A histidine, flanked by a valine and a phenylalanine, stood in a loop beside the β-strands of the target site. The target was a Zn-ribbon domain-containing OB-fold protein from Burkholderiaceae, and the binder was a 92-residue minibinder. All structures and outcomes described here were computed, and none was confirmed by experiment.

Target sequence: MFVPREEGVALLTSCCDACGQVFFPRRQQCLKCGGATRDTEVGPAGRLFSFSTVHMPTVHFKPPYSVGLIELDDGLRIFSPISREEGQAFAVGMPMHARPRVLWTDESGEVDGFEFVPA

Starting binder: NRKRRRRVFDYEDPGGQVLLSVELPDELVELAEEVVERLEEAESDEEIDEIVYQAMRQTLEEHRDDFDPDDIDSYMYFLAGLKVIFLARRRQ

Computed backbone of the complex, before any changes:
């Protein structure tokens, strides 16, 4: 789904040859028009389109934790964990940057993923 | 305890992009569908927040012991996703 790059994280996407719709994760057929797709990448830059902080526990995430909808090039929107340093605030429209993150650790080891943070 | 039927529930934006995807027991998918129906009718950010808050609270109070903890975790995360998506839709 993603690969580390020197600049952060590249998200592995598909782009429809006929209509230009972008998909994450990758697909071989366009959901919009049925056409063939080609492999593309997006990120690590994006902007925060929407966010919320969750105050209820899950198995793997101790509250409070934040999540957001990130808008990337060509209108692709992805749902992602987000984090910030103390003293920063999230704001709709702010620049964000994808970076690698260990999402949690369980009996099988570390579960690797990515997050977006203020750029 | 017995074999539970499972299915993938995808939530798409109006343009057909899948924004969230989760595999859950049918019973949790039915709850997710009810939450989506309520969110579609919400008229404010505060209503969206309250609908999702109450769905999360109900899950922890009424359903947590009836399902695999990983399925509860996935469902709770999916509800968080619905919240951010519907807040975003109101700005468009």

In the starting model, the binder's third helix ran along the target's strands and its M56–H60 loop, while the second helix met target V54, M56 and P57. Each mutant was made from the best design so far and compared with it, and its mutations were carried forward only where stated. Residues belong to the binder unless identified as the target's.

## Mutant 1

Y77K+I85L weakened predicted affinity. In the third helix, Y77 had packed against target F61, V67 and F79, and I85 against target L69. The mutant could not be placed reliably on the target. A charged lysine plausibly suited that hydrophobic patch poorly, although I85L may have contributed.

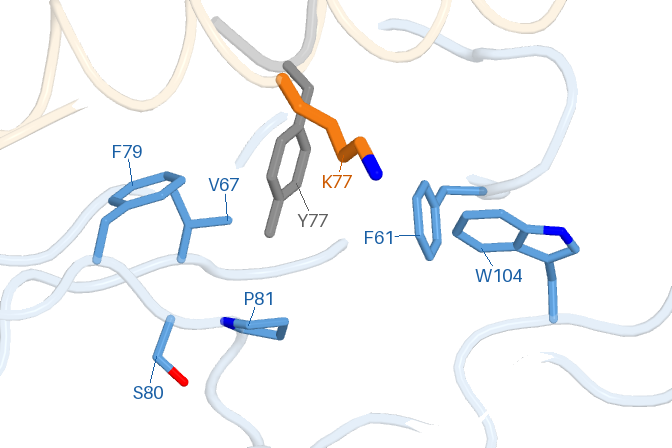
Y77K beside target F61, V67 and F79, with the old side chain gray, the new one orange and target residues blue, as in all close-ups. Dashes in these pictures mark polar contacts in a single prediction; the text counts only contacts that most of the models share.

## Mutant 2

With L60I+D70E, predicted affinity was raised, and both mutations were kept. In the third helix, D70 had only grazed target H60, whereas the longer glutamate hydrogen-bonded to it. That bond may have outweighed lost packing: in the second helix, L60 had rested on target M56 and P57, but isoleucine only brushed P57.

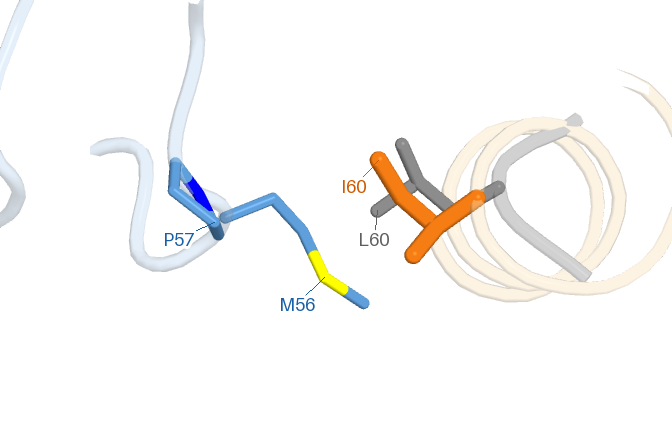
L60I beside target M56 and P57.

## Mutant 3

D13E+A80L+L87K was predicted to bind more tightly and was carried forward. Loop residue D13 had lacked a steady partner, but glutamate reached target R77 to form a salt bridge. In the third helix, leucine packed on target V54 and Y65 where A80 had made only glancing contacts, probably filling spare hydrophobic space. Position 87 stayed marginal.

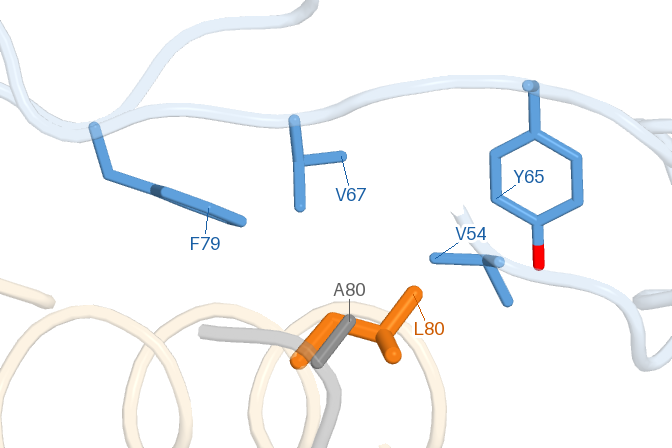
A80L among target V54, Y65, V67 and F79.

## Mutant 4

When V8T+L19I+M76Q was introduced, predicted recognition of the target improved, and all three mutations were retained. In the third helix, M76 had skimmed target M56, P57 and T58, whereas glutamine settled against T58, perhaps suiting that partly polar loop. On the strands, position 19 loosened its contact with target R77 and position 8 remained unengaged.

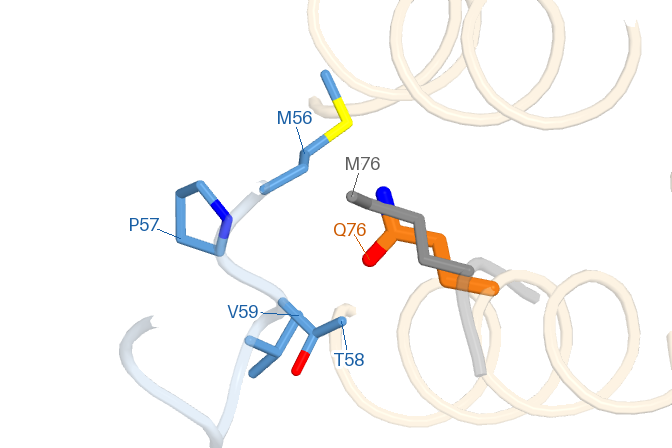
M76Q beside the target loop from M56 to V59.

## Mutant 5

Checked in silico, V18L+P69L+D73I looked like a large downgrade, and no dependable bound arrangement emerged. V18 and P69 had touched the target only lightly, whereas D73 in the third helix had packed on target V59 and H60. Losing a carboxylate beside that histidine was a plausible cause, though it was not isolated.

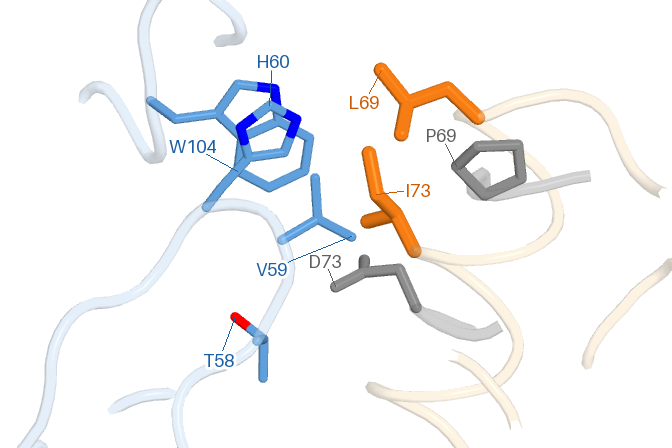
D73I and P69L near target T58, V59 and H60.

## Mutant 6

The E13L+V18I+Y77L change hurt predicted binding severely. L13 packed on target F49 and R77, and I18 on target L69 and R77, but the salt bridge from position 13 was gone. L77 also largely let go of target F79, against which tyrosine had rested. The added hydrophobic contact apparently could not offset these losses.

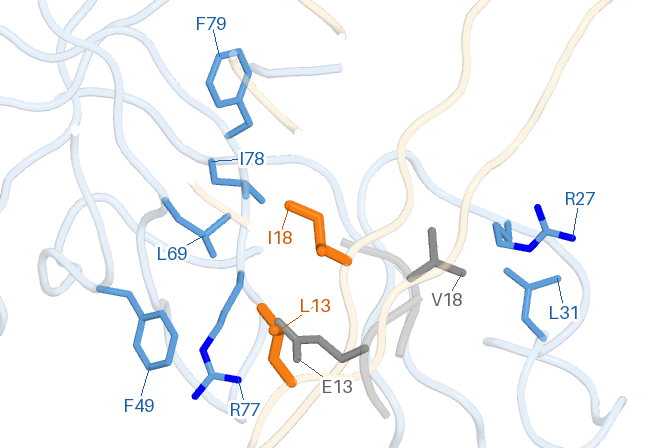
V18I and E13L near target F49, L69 and R77.

## Mutant 7

L20I+V84Q greatly weakened predicted affinity. In the second strand, isoleucine lost the packing of L20 on target F79. In the third helix, V84 had lain against target F51 and F79. Glutamine kept those contacts and formed side-chain hydrogen bonds to target S50 and S52, but E70, K83 and R91 lost theirs. A longer, polar residue may have fitted this largely hydrophobic seat poorly and shifted the helix.

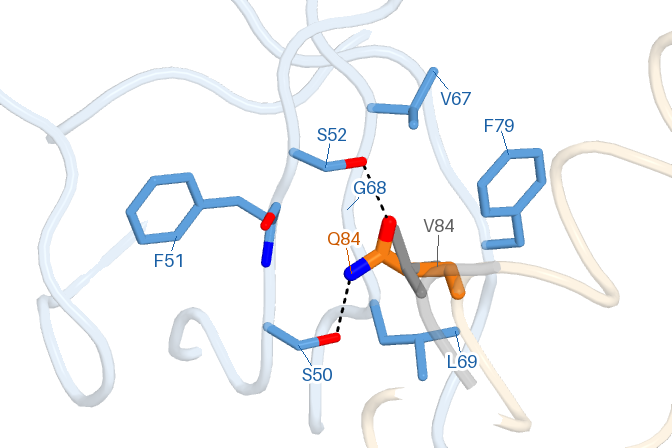
V84Q among target S50, F51, S52 and F79.

## Mutant 8

With E13A+Y53F+K87Q, predicted affinity was lowered sharply. Alanine abolished the salt bridge to target R77. In the second helix, F53 packed on target M56 as tyrosine had, and position 87 remained peripheral. The salt bridge, also lost in mutant 6, was therefore the likeliest explanation.

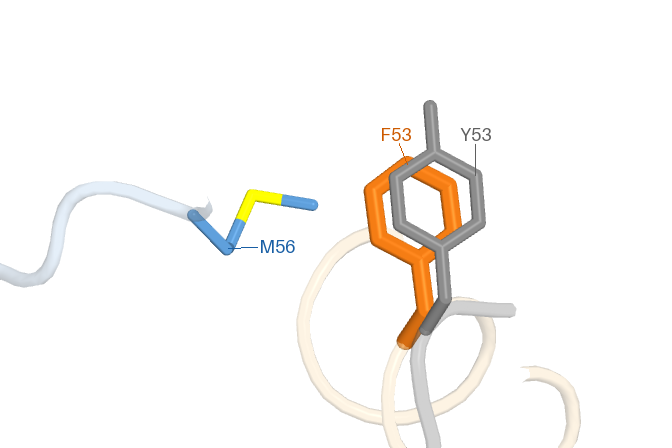
Y53F beside target M56.

## Mutant 9

E70K+I85L was predicted to bind far more loosely. Lysine gave up the hydrogen bond and packing that E70 had made with target H60, while L85 still rested on target L69. The charge reversal seemed the stronger suspect, although I85L had also been present in mutant 1 and could not be cleared.

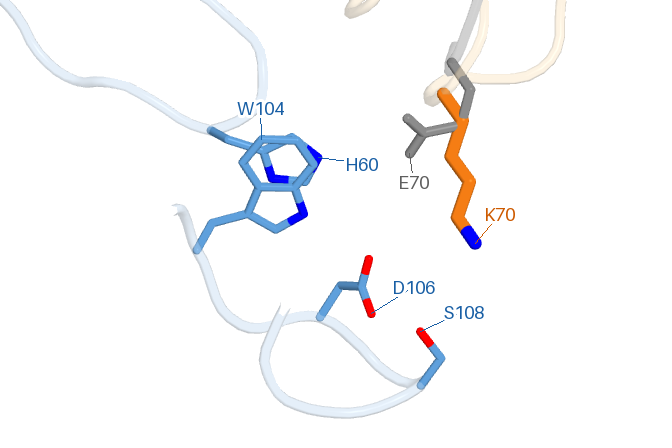
E70K near target H60, W104 and D106.

## Mutant 10

When Q17L+K87A+R91F was introduced, predicted recognition deteriorated markedly. Loop residue 17 lost its faint contacts with target L76 and R77. Late in the third helix, A87 and F91 had no steady partners, so the hydrogen bond from R91 to target S50 vanished. E70 and D73 also left target H60, suggesting that removing polar groups had unsettled the wider interface.

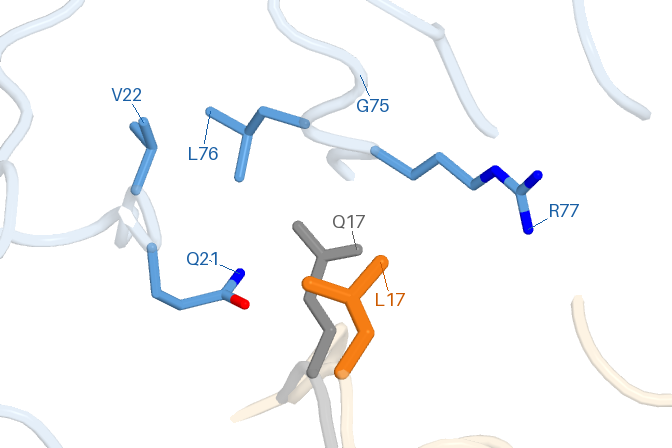
Q17L near target Q21, G75, L76 and R77.

## Mutant 11

In silico, D10N+A88P+R91N looked like a downgrade. Neutral N10, in the first strand, lost the aspartate's salt bridge to target R27, and the shorter N91 no longer reached target S50. P88 preserved the alanine's packing on target F49, but proline tends to distort helices. Any of these could have mattered.

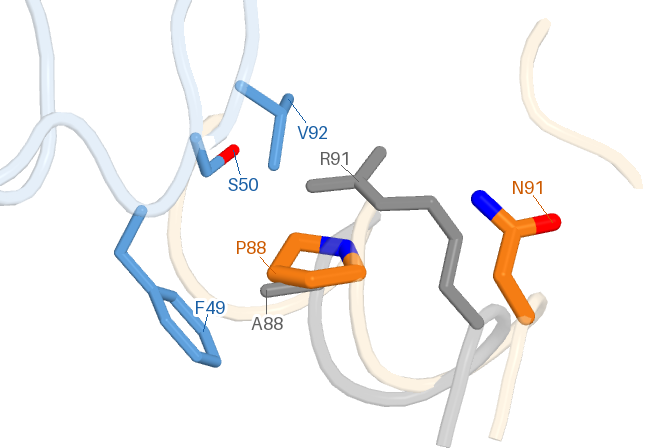
A88P and R91N near target F49 and S50.

## Mutant 12

The Y77M+K83M change helped predicted binding and was adopted. Y77 had by then been packing only on target F79, whereas methionine lay against target T58 and F61. Its flexible, unbranched, nonpolar chain may have reached this loop in a way that lysine and leucine could not match. M83 surrendered the lysine's hydrogen bond to target S52 for light contacts, so that bond appeared dispensable.

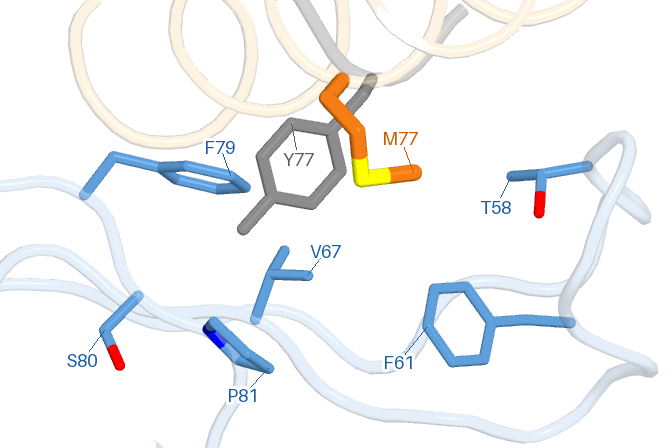
Y77M near target T58, F61 and F79.

## Mutant 13

V22T+F67Y left predicted affinity essentially as it was. Neither position, in the second strand and a loop respectively, held a steady target contact before or after, which probably explained why the added hydroxyl groups mattered little.

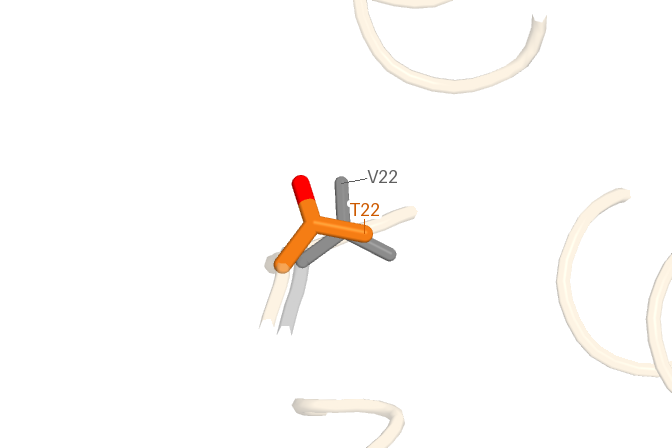
V22T, with no target residue near enough to be drawn.

## Mutant 14

With D10E+E43Q+T59I, predicted affinity was neither appreciably raised nor lowered. E10 preserved the salt bridge to target R27 while losing the aspartate's packing on target L31, suggesting that charge counted for more than length here. Positions 43 and 59 remained out of steady contact.

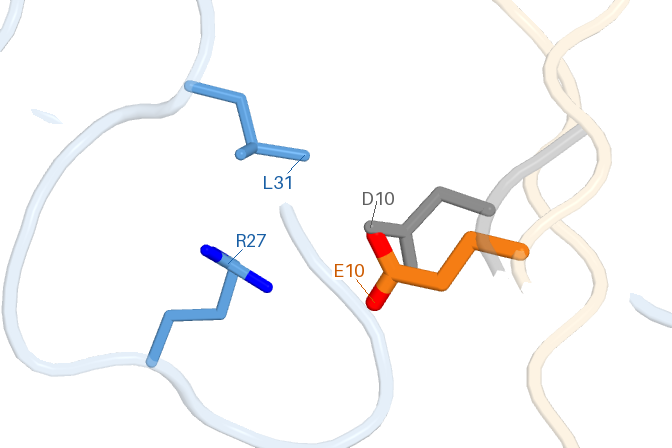
D10E beside target R27 and L31.

## Mutant 15

D10T+L80F+A88N was predicted to bind much more loosely, and its position on the target was uncertain. Threonine removed the charge that had paired with target R27. Phenylalanine may have overfilled the leucine's space among target V54, Y65 and F79, and asparagine put a polar group where alanine had met target F49. These effects could not be separated.

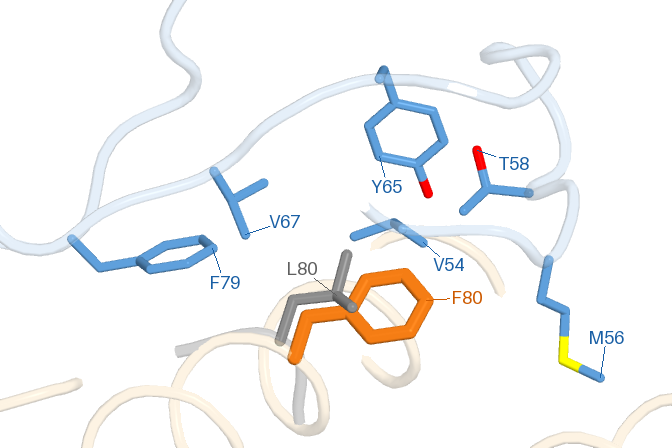
L80F among target V54, Y65 and F79.

## Mutant 16

When R57H+D73T was introduced, predicted recognition deteriorated steeply. In the second helix, R57 had packed on target M56, which the shorter histidine scarcely reached. T73 hydrogen-bonded to target H60 and packed on target W104, but lost the aspartate's contact with target V59. Together with mutant 5, this hinted at a preference for aspartate, though neither mutant changed it alone.

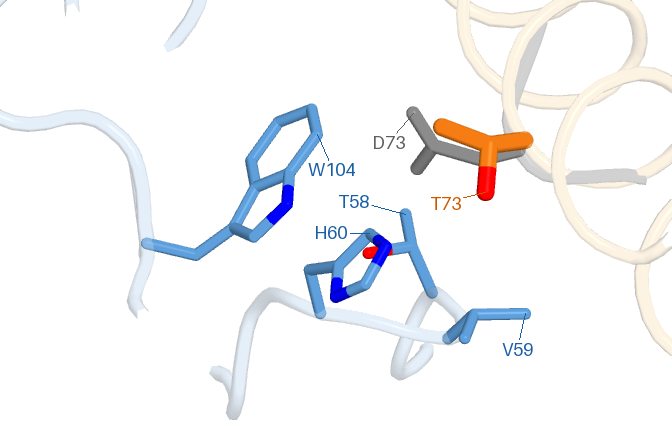
D73T near target V59, H60 and W104.

## Mutant 17

In silico, P69V+I72L looked like an even exchange. Early in the third helix, leucine packed on target V59 just as isoleucine had, and valine, like proline, only brushed the target loop. This edge seemed tolerant of modest nonpolar substitutions.

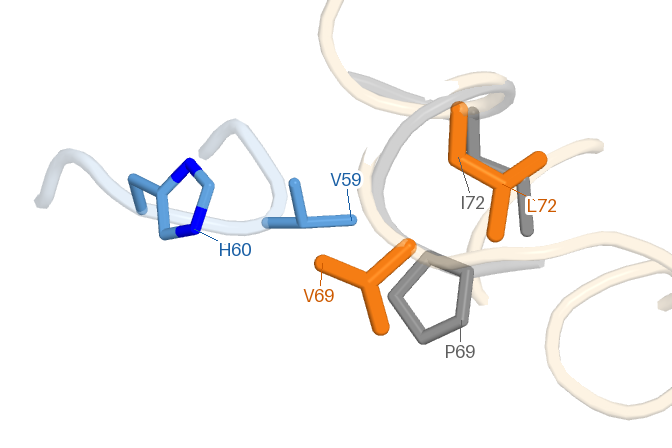
I72L and P69V near target V59 and H60.

## Mutant 18

The Y53F+A88G change was about neutral for predicted binding. F53 retained packing on target V54 but lost the tyrosine's contacts with target H55 and M56, including a hydrogen bond to the H55 backbone. Glycine kept only a slight touch on target F49. These contacts appeared expendable, which further implicated E13A in mutant 8.

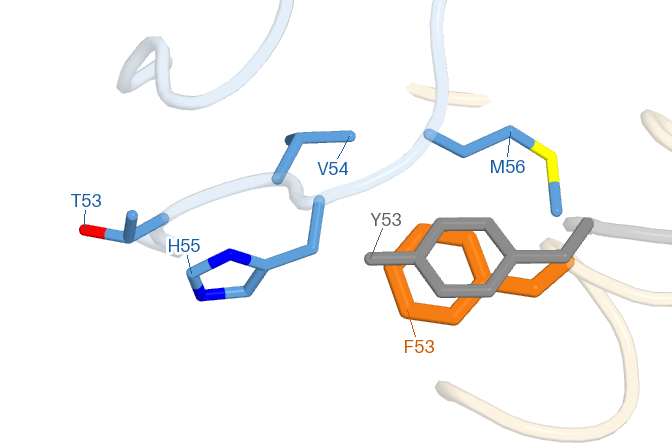
Y53F beside target V54, H55 and M56.

## The resulting design

Mutant 12 was the best design overall, with a confidently modelled interface and far better predicted binding than the start. It carried V8T+D13E+L19I+L60I+D70E+M76Q+Y77M+A80L+K83M+L87K.

Final binder: NRKRRRRTFDYEEPGGQVILSVELPDELVELAEEVVERLEEAESDEEIDEIVYQAMRQTIEEHRDDFDPEDIDSYQMFLLGLMVIFKARRRQ

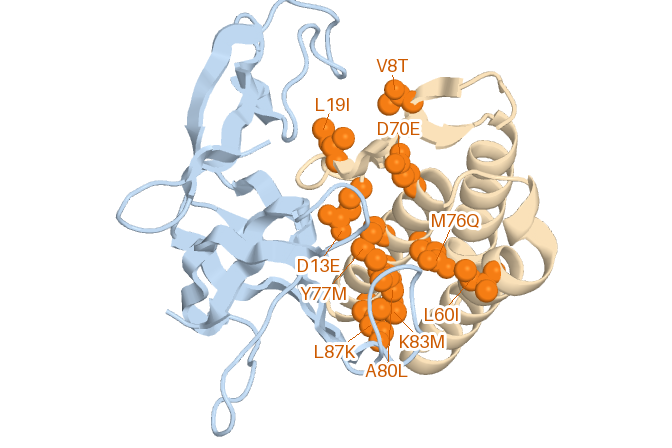
The final complex, with the target pale blue, the binder pale orange and side chains that differ from the start shown as orange spheres.

Although mutations were always tested in groups, the predictions favored a consistent arrangement. The third helix carried the hydrophobic center with moderately sized side chains: M77 against target T58 and F61, L80 against target V54, Y65 and F79, V84 against target F51, V67 and F79, and I85 against target L69. Q76 lay along the target loop, and the long side chain of R57 rested on target M56.

Around this center, the predictions favored acids: aspartate or glutamate at position 10 for target R27, glutamate at 13 for target R77, and E70 and D73 near target H60. They also leaned toward keeping R91, although neither its hydrogen bond nor that of E70 was steady in the final model. Modest changes at positions 53, 69 and 72, or away from the interface, were tolerated. The changes to avoid, on this computed evidence, were removing or reversing the acidic charges, placing lysine or leucine at 77 or glutamine at 84, and possibly enlarging L80 to an aromatic ring.